Side-chain replacements in a minibinder against NADH-quinone oxidoreductase subunit E

The target was NADH-quinone oxidoreductase subunit E from Cetobacterium: MRENFYEELDIFIENLSDKKNDYKILSYVVEELGYIPEEVKRYICKKLDIFPFTLEGTINFYPKLKNSNKKLIKICKGRVCGKKSTEILNYLEKYLNDKDEYVLEIVGCLGRCNKGPNIWIEGDIYSYNTFEDIKKILEDIRRK

The starting design was a 64-residue minibinder: GKLVYFRIFNDDGKRRYEFSVEVEFKNYDPEDPEQEARMKKVYEKVQKENFSPEEIIKLFQEAQ

This is the structural model for those sequences.
Amino acid sequence: MRENFYEELDIFIENLSDKKNDYKILSYVVEELGYIPEEVKRYICKKLDIFPFTLEGTINFYPKLKNSNKKLIKICKGRVCGKKSTEILNYLEKYLNDKDEYVLEIVGCLGRCNKGPNIWIEGDIYSYNTFEDIKKILEDIRRK
Amino acid sequence: GKLVYFRIFNDDGKRRYEFSVEVEFKNYDPEDPEQEARMKKVYEKVQKENFSPEEIIKLFQEAQ
């Protein structure tokens, strides 16, 4: 999670016409993080003066939010498509299927194209060269 | 007291609806699991039965 996420969340909430619209707030969180962390759920409840079950009701009512139980990973292949990129993606897909906690999306650009191929995880962007780089990134994230 | 917001989702098999009520609490504590459990029981009851908004507010108030 990026360092200023809660500051940006507060700004988003303050710009809403209906500051009690938990659906829009949760949608923002999913767009920014790829899932809804438990600590963020607690933060929203305190901000809106609602009980946790009210927020879970909203999450379960809308398909867009209900499907956020797996963490989204976005990966770009960089500017070079080739045998090496295909092998990295195949290893990654197999590795993630064994974990059953992520959903992988291949995208064209993550906004750092000049720094090589990149992967987006929980709101942060990392550069990689090999599958082992990605594996280390994921292992480091899980320990935090 | 503090106004606490509840969103109730109804599903009658043909349509899905949501509506909201605000309830004044004397001692609102969202981190109290017993308070939440009492409110959740009211919530589950109002999802299954037909109550007016005024009746729903009263049920939450009485369960505090």

All structures and binding effects here were computed, and confirming them would take experiments.

Design 1. The starting binder, the first working design, received F to M at position 6, Y to F at position 28 and K to L at position 40. Its F6 had touched target F51 and F53, its Y28 target D49, I50 and F51, and its K40 target F53. All told, the variant was predicted to bind no differently and was set aside. The new side chains covered the same residues, which may explain the tie despite lost hydrogen bonds to target D49, I50 and Y62.

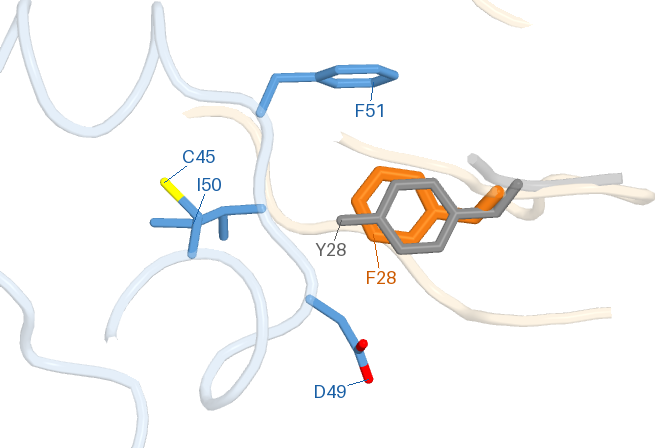
Y to F at position 28, with the old side chain gray, the new one orange, and target C45, D49, I50 and F51 blue. Here and below, any dashes link polar atoms that lie close in one sampled model; only those that persist from model to model count as bonds in the text.

Design 2. The replacement was F to I at position 6, in the first strand, where the ring had rested against target F51 and F53. Where this change was made, predicted affinity was preserved, and F6 stayed. Isoleucine only grazed target F53 and T54, and several hydrogen bonds elsewhere disappeared. A ring here was apparently dispensable.

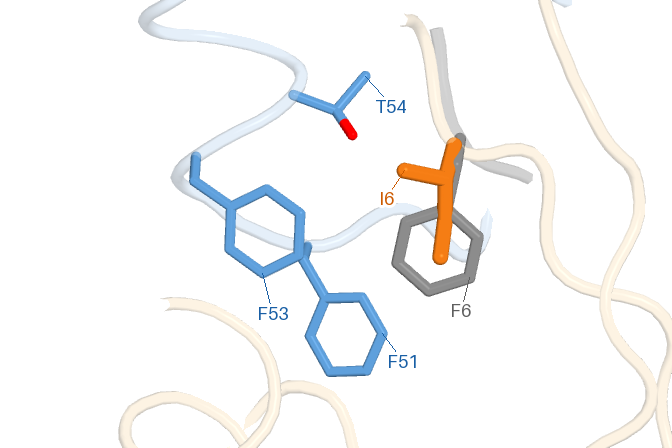
F to I at position 6, with target F51, F53 and T54.

Design 3. In the binder's first helix, M to F at position 39 replaced a side chain lying against target F51 and F53. Given this replacement, binding was expected to be unaltered, and M39 remained. Phenylalanine met the same rings, although hydrogen bonds to the backbone of target D49 and F53 were lost elsewhere. Either hydrophobic side chain seemed adequate.

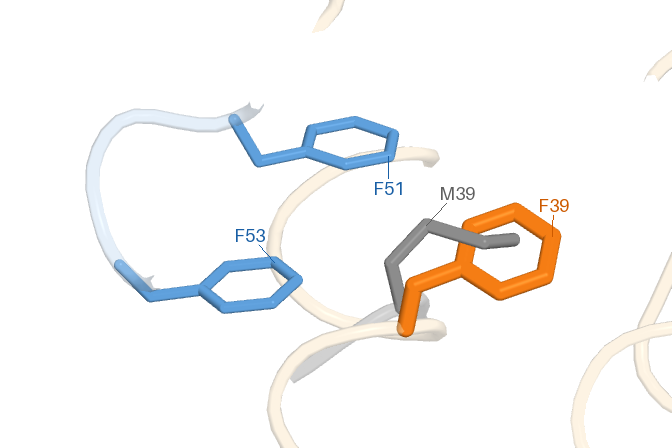
M to F at position 39, with target F51 and F53.

Design 4. One helical turn along, Y to E at position 43 replaced a ring that had leaned on target F53. If tested, the variant was expected to come out level with the working design, which stood. Glutamate still touched F53, probably through the nonpolar stem of its side chain.

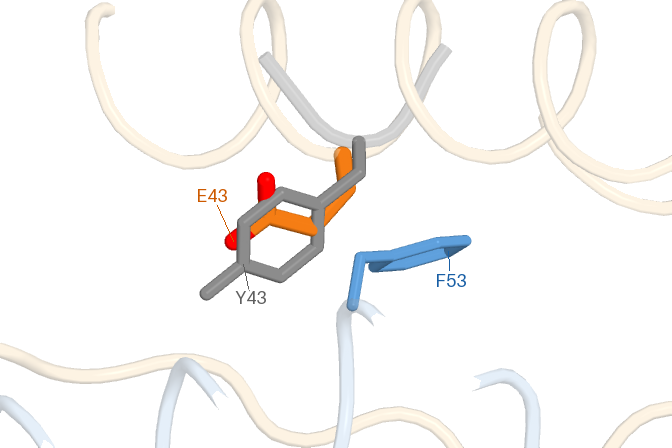
Y to E at position 43, with target F53.

Design 5. The second strand received R to F at position 16. Arginine had lain against target F61 and hydrogen-bonded to its backbone. Against the working design, the variant lost on predicted affinity and was dropped. It could not be placed reliably on the target, so its contacts were unknown. A phenyl ring cannot donate arginine's hydrogen bond, which may account for the loss.

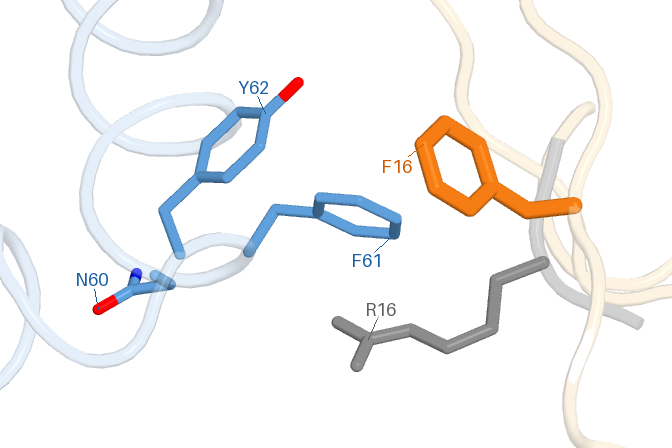
R to F at position 16, with target N60, F61 and Y62.

Design 6. The replacement L to R at position 3 changed a first-strand residue that had only brushed target D49. All told, the variant was predicted to bind more weakly, and L3 stayed. No dependable bound arrangement emerged, and leucine's faint contact did not explain the result. Repulsion between arginine and the nearby target K20 was one possibility.

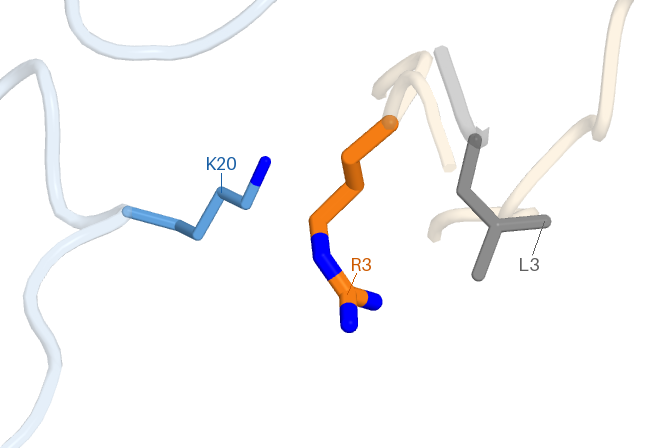
L to R at position 3, laid onto the earlier design's pose, with target K20.

Design 7. The first strand received Y to M at position 5. Tyrosine had touched target K20, while its backbone hydrogen-bonded to that of target D49. Where this replacement was made, predicted affinity climbed, and the variant became the working design. Methionine settled against target I50 and T54, and target K20 gained a hydrogen bond from the binder's L3 backbone and a salt bridge with binder E22. Binder E18 and E36 lost hydrogen bonds. The flexible, nonpolar side chain probably fitted this surface better than the ring had.

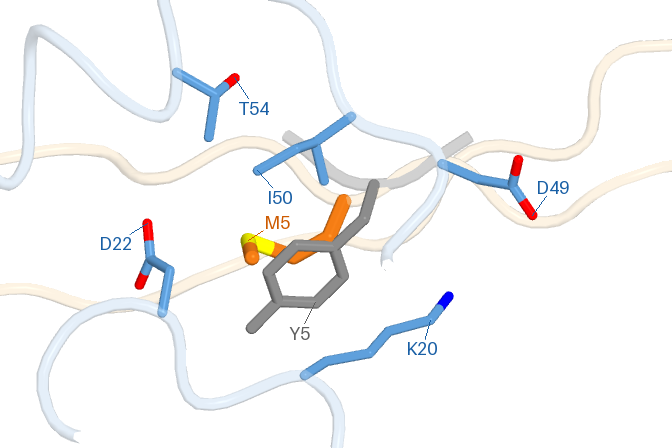
Y to M at position 5, with target K20, D22, D49, I50 and T54.

Design 8. On the same strand came R to A at position 7. Arginine had formed a salt bridge with target D22 and a hydrogen bond to the backbone of target K20. Given this replacement, binding was expected to be greatly diminished, and R7 was retained. The variant's placement was uncertain, but a methyl group can supply neither interaction, the likely source of the loss.

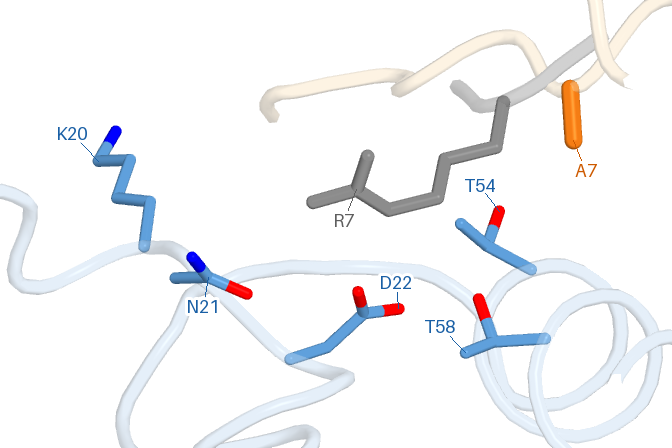
R to A at position 7, with target K20, N21, D22, T54 and T58.

Design 9. The replacement Y to W at position 43 enlarged the helix residue resting on target F53. If tested, the variant was expected to come out ahead, and it became the working design. Tryptophan kept the F53 contact, while binder R7 reached target T54 and binder E18 regained its hydrogen bond to target Y62. Since glutamate had merely matched tyrosine, the broader indole ring perhaps offered packing that neither smaller residue could.

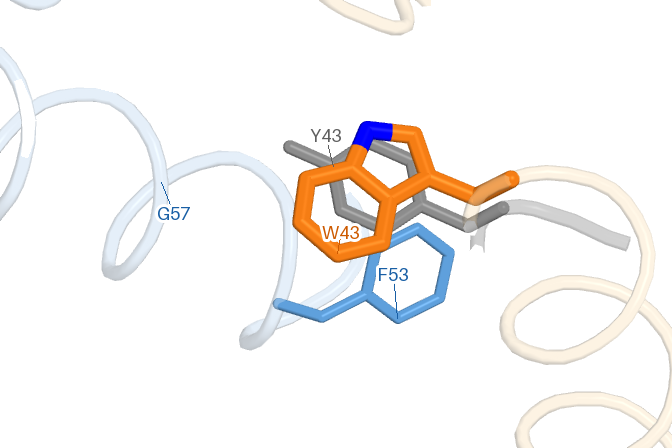
Y to W at position 43, with target F53 and G57.

Design 10. This design combined E to K at position 18, E to A at position 36 and K to E at position 40. Binder E18, in the second strand, had contacted target F61 and Y62; in the helix, E36 had covered target F51, P52 and F53, and K40 had touched target F53. Against the working design, the variant lost heavily on predicted affinity and was discarded. No trustworthy complex was obtained. The charge reversals or the trimmed side chain could have been responsible, but their effects could not be separated.

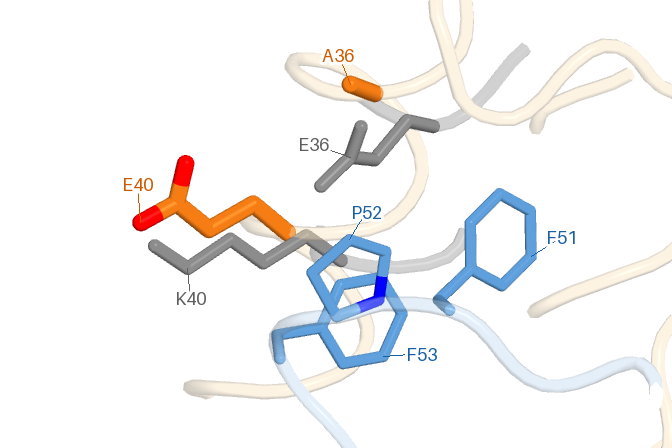
E to A at position 36 and K to E at position 40, with target F51, P52 and F53.

Design 11. Here F to I at position 6 accompanied two loop replacements, Y to F at position 28 and P to V at position 30. Binder F6 had touched target F51 and F53, Y28 had contacted target D49, I50 and F51, and P30 had scarcely reached target F51. All told, the variant was predicted to bind more strongly, and all three replacements entered the working design. Isoleucine touched target F51, phenylalanine exchanged the hydrogen bond to target I50 for packing, and valine reached target C45 and K46. Binder E36 regained its hydrogen bond, while binder E22 lost its salt bridge. Broader loop packing was a plausible cause, though no replacement could be credited alone.

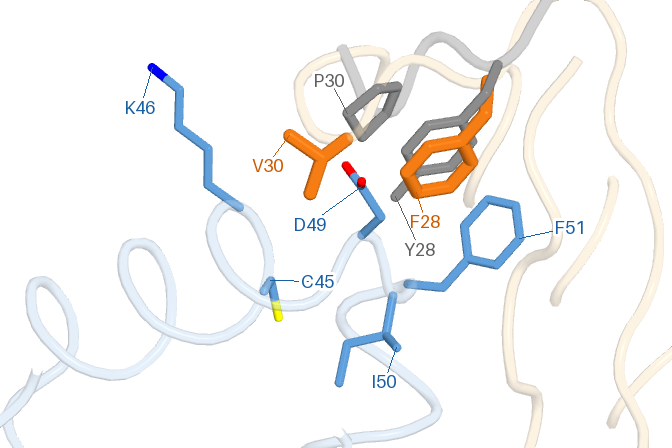
Y to F at position 28 and P to V at position 30, with target C45, K46, D49, I50 and F51.

Design 12. The replacement R to N at position 7 shortened the side chain that had touched target T54 and paired with target D22. Where it was made, predicted affinity slipped, so R7 stayed. Asparagine hydrogen-bonded to target D22 and T58 and still touched T54, but the salt bridge was gone and binder M5 left target T54. Together with the alanine result, this suggested that neutral hydrogen bonds only partly replaced arginine's charge and reach.

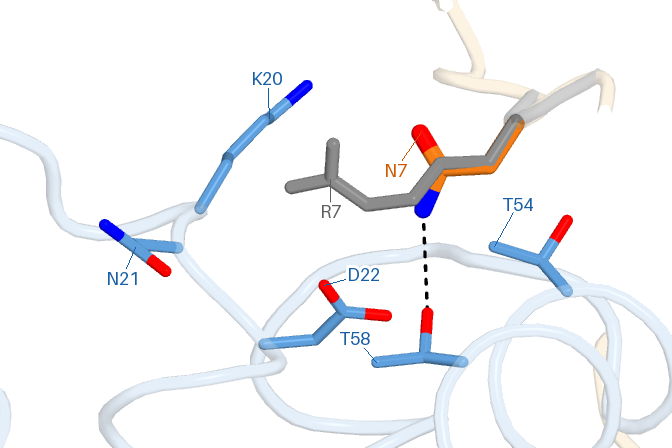
R to N at position 7, with target K20, N21, D22, T54 and T58.

Design 13. Next came L to W at position 3, where the binder's backbone had hydrogen-bonded to target K20. Given this replacement, binding was expected to be unchanged, and L3 remained. Tryptophan kept the same bond, presumably because a main-chain interaction depends little on side-chain size.

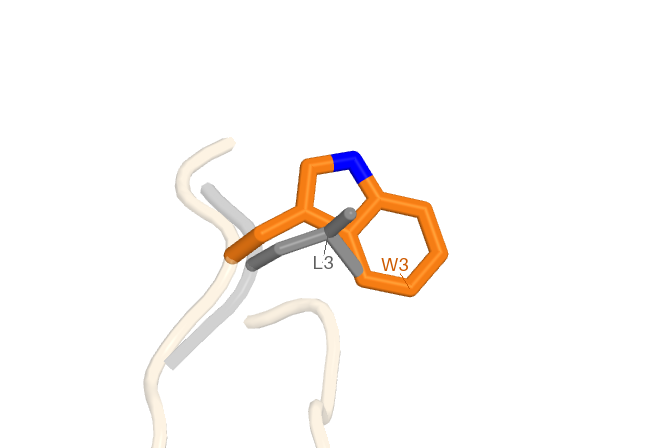
L to W at position 3, with no target residue near enough to draw.

Design 14. The helix received E to Y at position 36. Glutamate had lain across target F51, P52 and F53 and hydrogen-bonded to the F53 backbone. If tested, the variant was expected to fall far behind the working design, and it was dropped. Tyrosine kept P52 and F53 but lost F51 and the hydrogen bond, while binder M5 and R7 also lost packing. Earlier designs had shed that bond without a predicted penalty, so the bulky ring probably disturbed the wider fit.

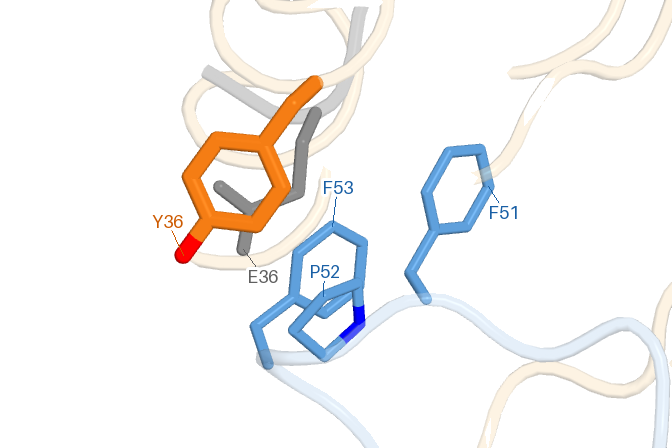
E to Y at position 36, with target F51, P52 and F53.

Design 15. In the loop, E to D at position 31 shortened the salt-bridge partner of target K46. Against the working design, the variant tied on predicted affinity, and E31 was kept. Aspartate paired with both R42 and K46 of the target. The added bridge brought no evident benefit, perhaps because water competes well for surface charges.

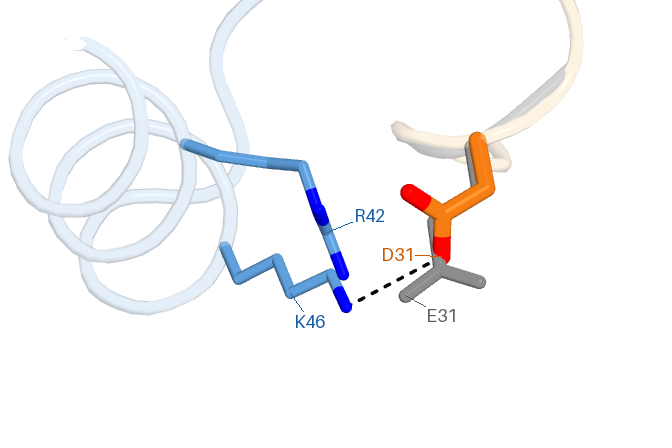
E to D at position 31, with target R42 and K46.

Design 16. The replacement Q to E at position 35 altered a helix residue that had rested on target F51. All told, the variant was predicted to bind far more weakly, and Q35 stayed. Its position on the target could not be established. Because the two side chains have nearly the same shape, the likely cost was a negative charge beside a nonpolar ring.

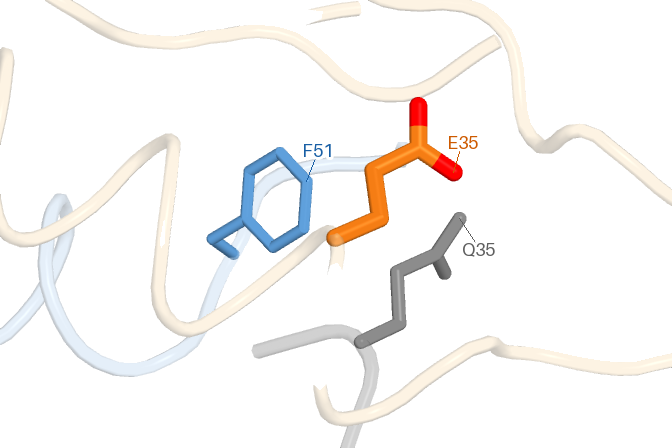
Q to E at position 35, with target F51.

Design 17. This design carried L to S at position 3, the site of the binder's backbone hydrogen bond to target K20. Where serine was introduced, predicted affinity held steady, and the working design stood. The bond persisted, binder E22 paired with target K20, and binder E31 packed against target K46. Size again seemed unimportant here, pointing to charge as arginine's earlier difficulty.

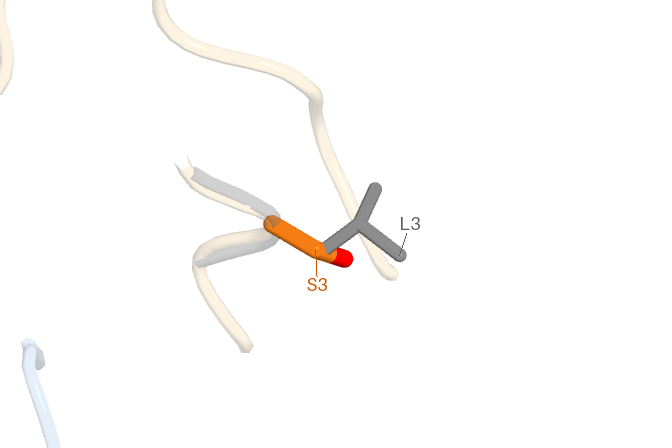
L to S at position 3, with no target residue near enough to draw.

Design 18. The replacement M to K at position 5 changed a side chain that by now lay against target K20, I50 and T54. Given lysine, binding was expected to be diminished, and M5 remained. Lysine only skimmed those residues and target D18 and D49, while binder L3 and E18 lost their hydrogen bonds. Its charged tip probably suited neither the nonpolar I50 nor the positive K20 of the target.

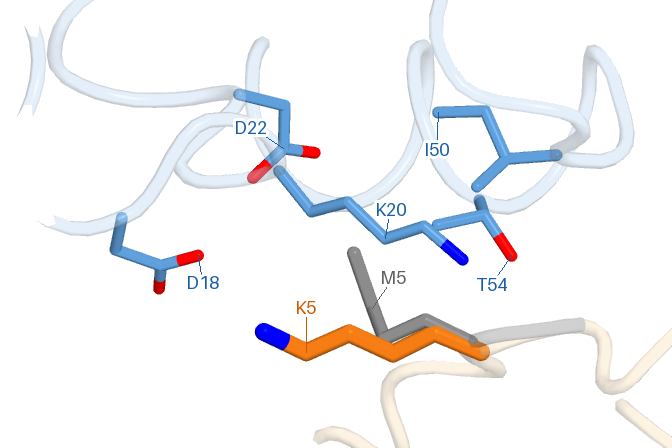
M to K at position 5, with target D18, K20, D22, I50 and T54.

Design 19. The replacement M to Y at position 5 restored the starting residue where methionine had touched target K20, I50 and T54. If tested, the variant was expected to come out behind the working design, and it was not kept. Tyrosine retained only K20, and binder L3 lost its backbone hydrogen bond. This mirrored design 7 and supported the inference that reaching target I50 and T54 mattered.

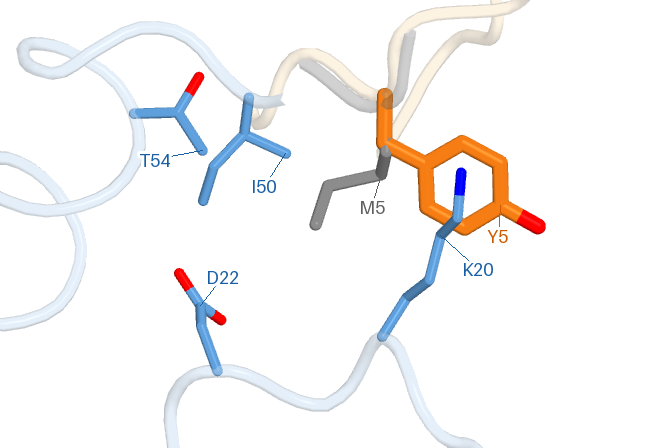
M to Y at position 5, with target K20, D22, I50 and T54.

The best overall was design 11, which carried Y to M at position 5, F to I at position 6, Y to F at position 28, P to V at position 30 and Y to W at position 43. It was predicted to bind far better than the starting design, and its interface was modelled with confidence.

Its sequence was: GKLVMIRIFNDDGKRRYEFSVEVEFKNFDVEDPEQEARMKKVWEKVQKENFSPEEIIKLFQEAQ

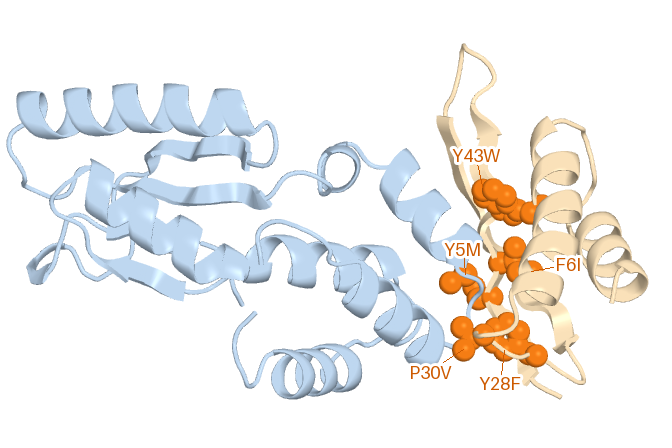
The whole final complex, with the target pale blue, the binder pale orange and the side chains that differ from the start as orange spheres.

The predictions favored a binder that surrounded target F51 and F53 with nonpolar surface, supplied by its V4, I6, F25, F28, M39 and W43, together with Q35, E36 and K40. Around this patch they preferred tryptophan at binder position 43, neutral glutamine at 35 and glutamate at 36. Binder V30 extended the contact to target C45 and K46, although it was assessed only in combination. Along the strands, they favored flexible, nonpolar methionine at position 5 for target I50 and T54, arginine at 7 for target D22, and arginine at 16 for target F61 and its backbone.

Binder positions 6, 31 and 39 tolerated similar chemistry, and position 3 accepted large or small uncharged residues. The choices to avoid, by these predictions, were positive charge at 3 or 5, tyrosine at 5 or 36, negative charge at 35, loss of arginine at 7 or 16, and charge reversals at 18 and 40 combined with alanine at 36.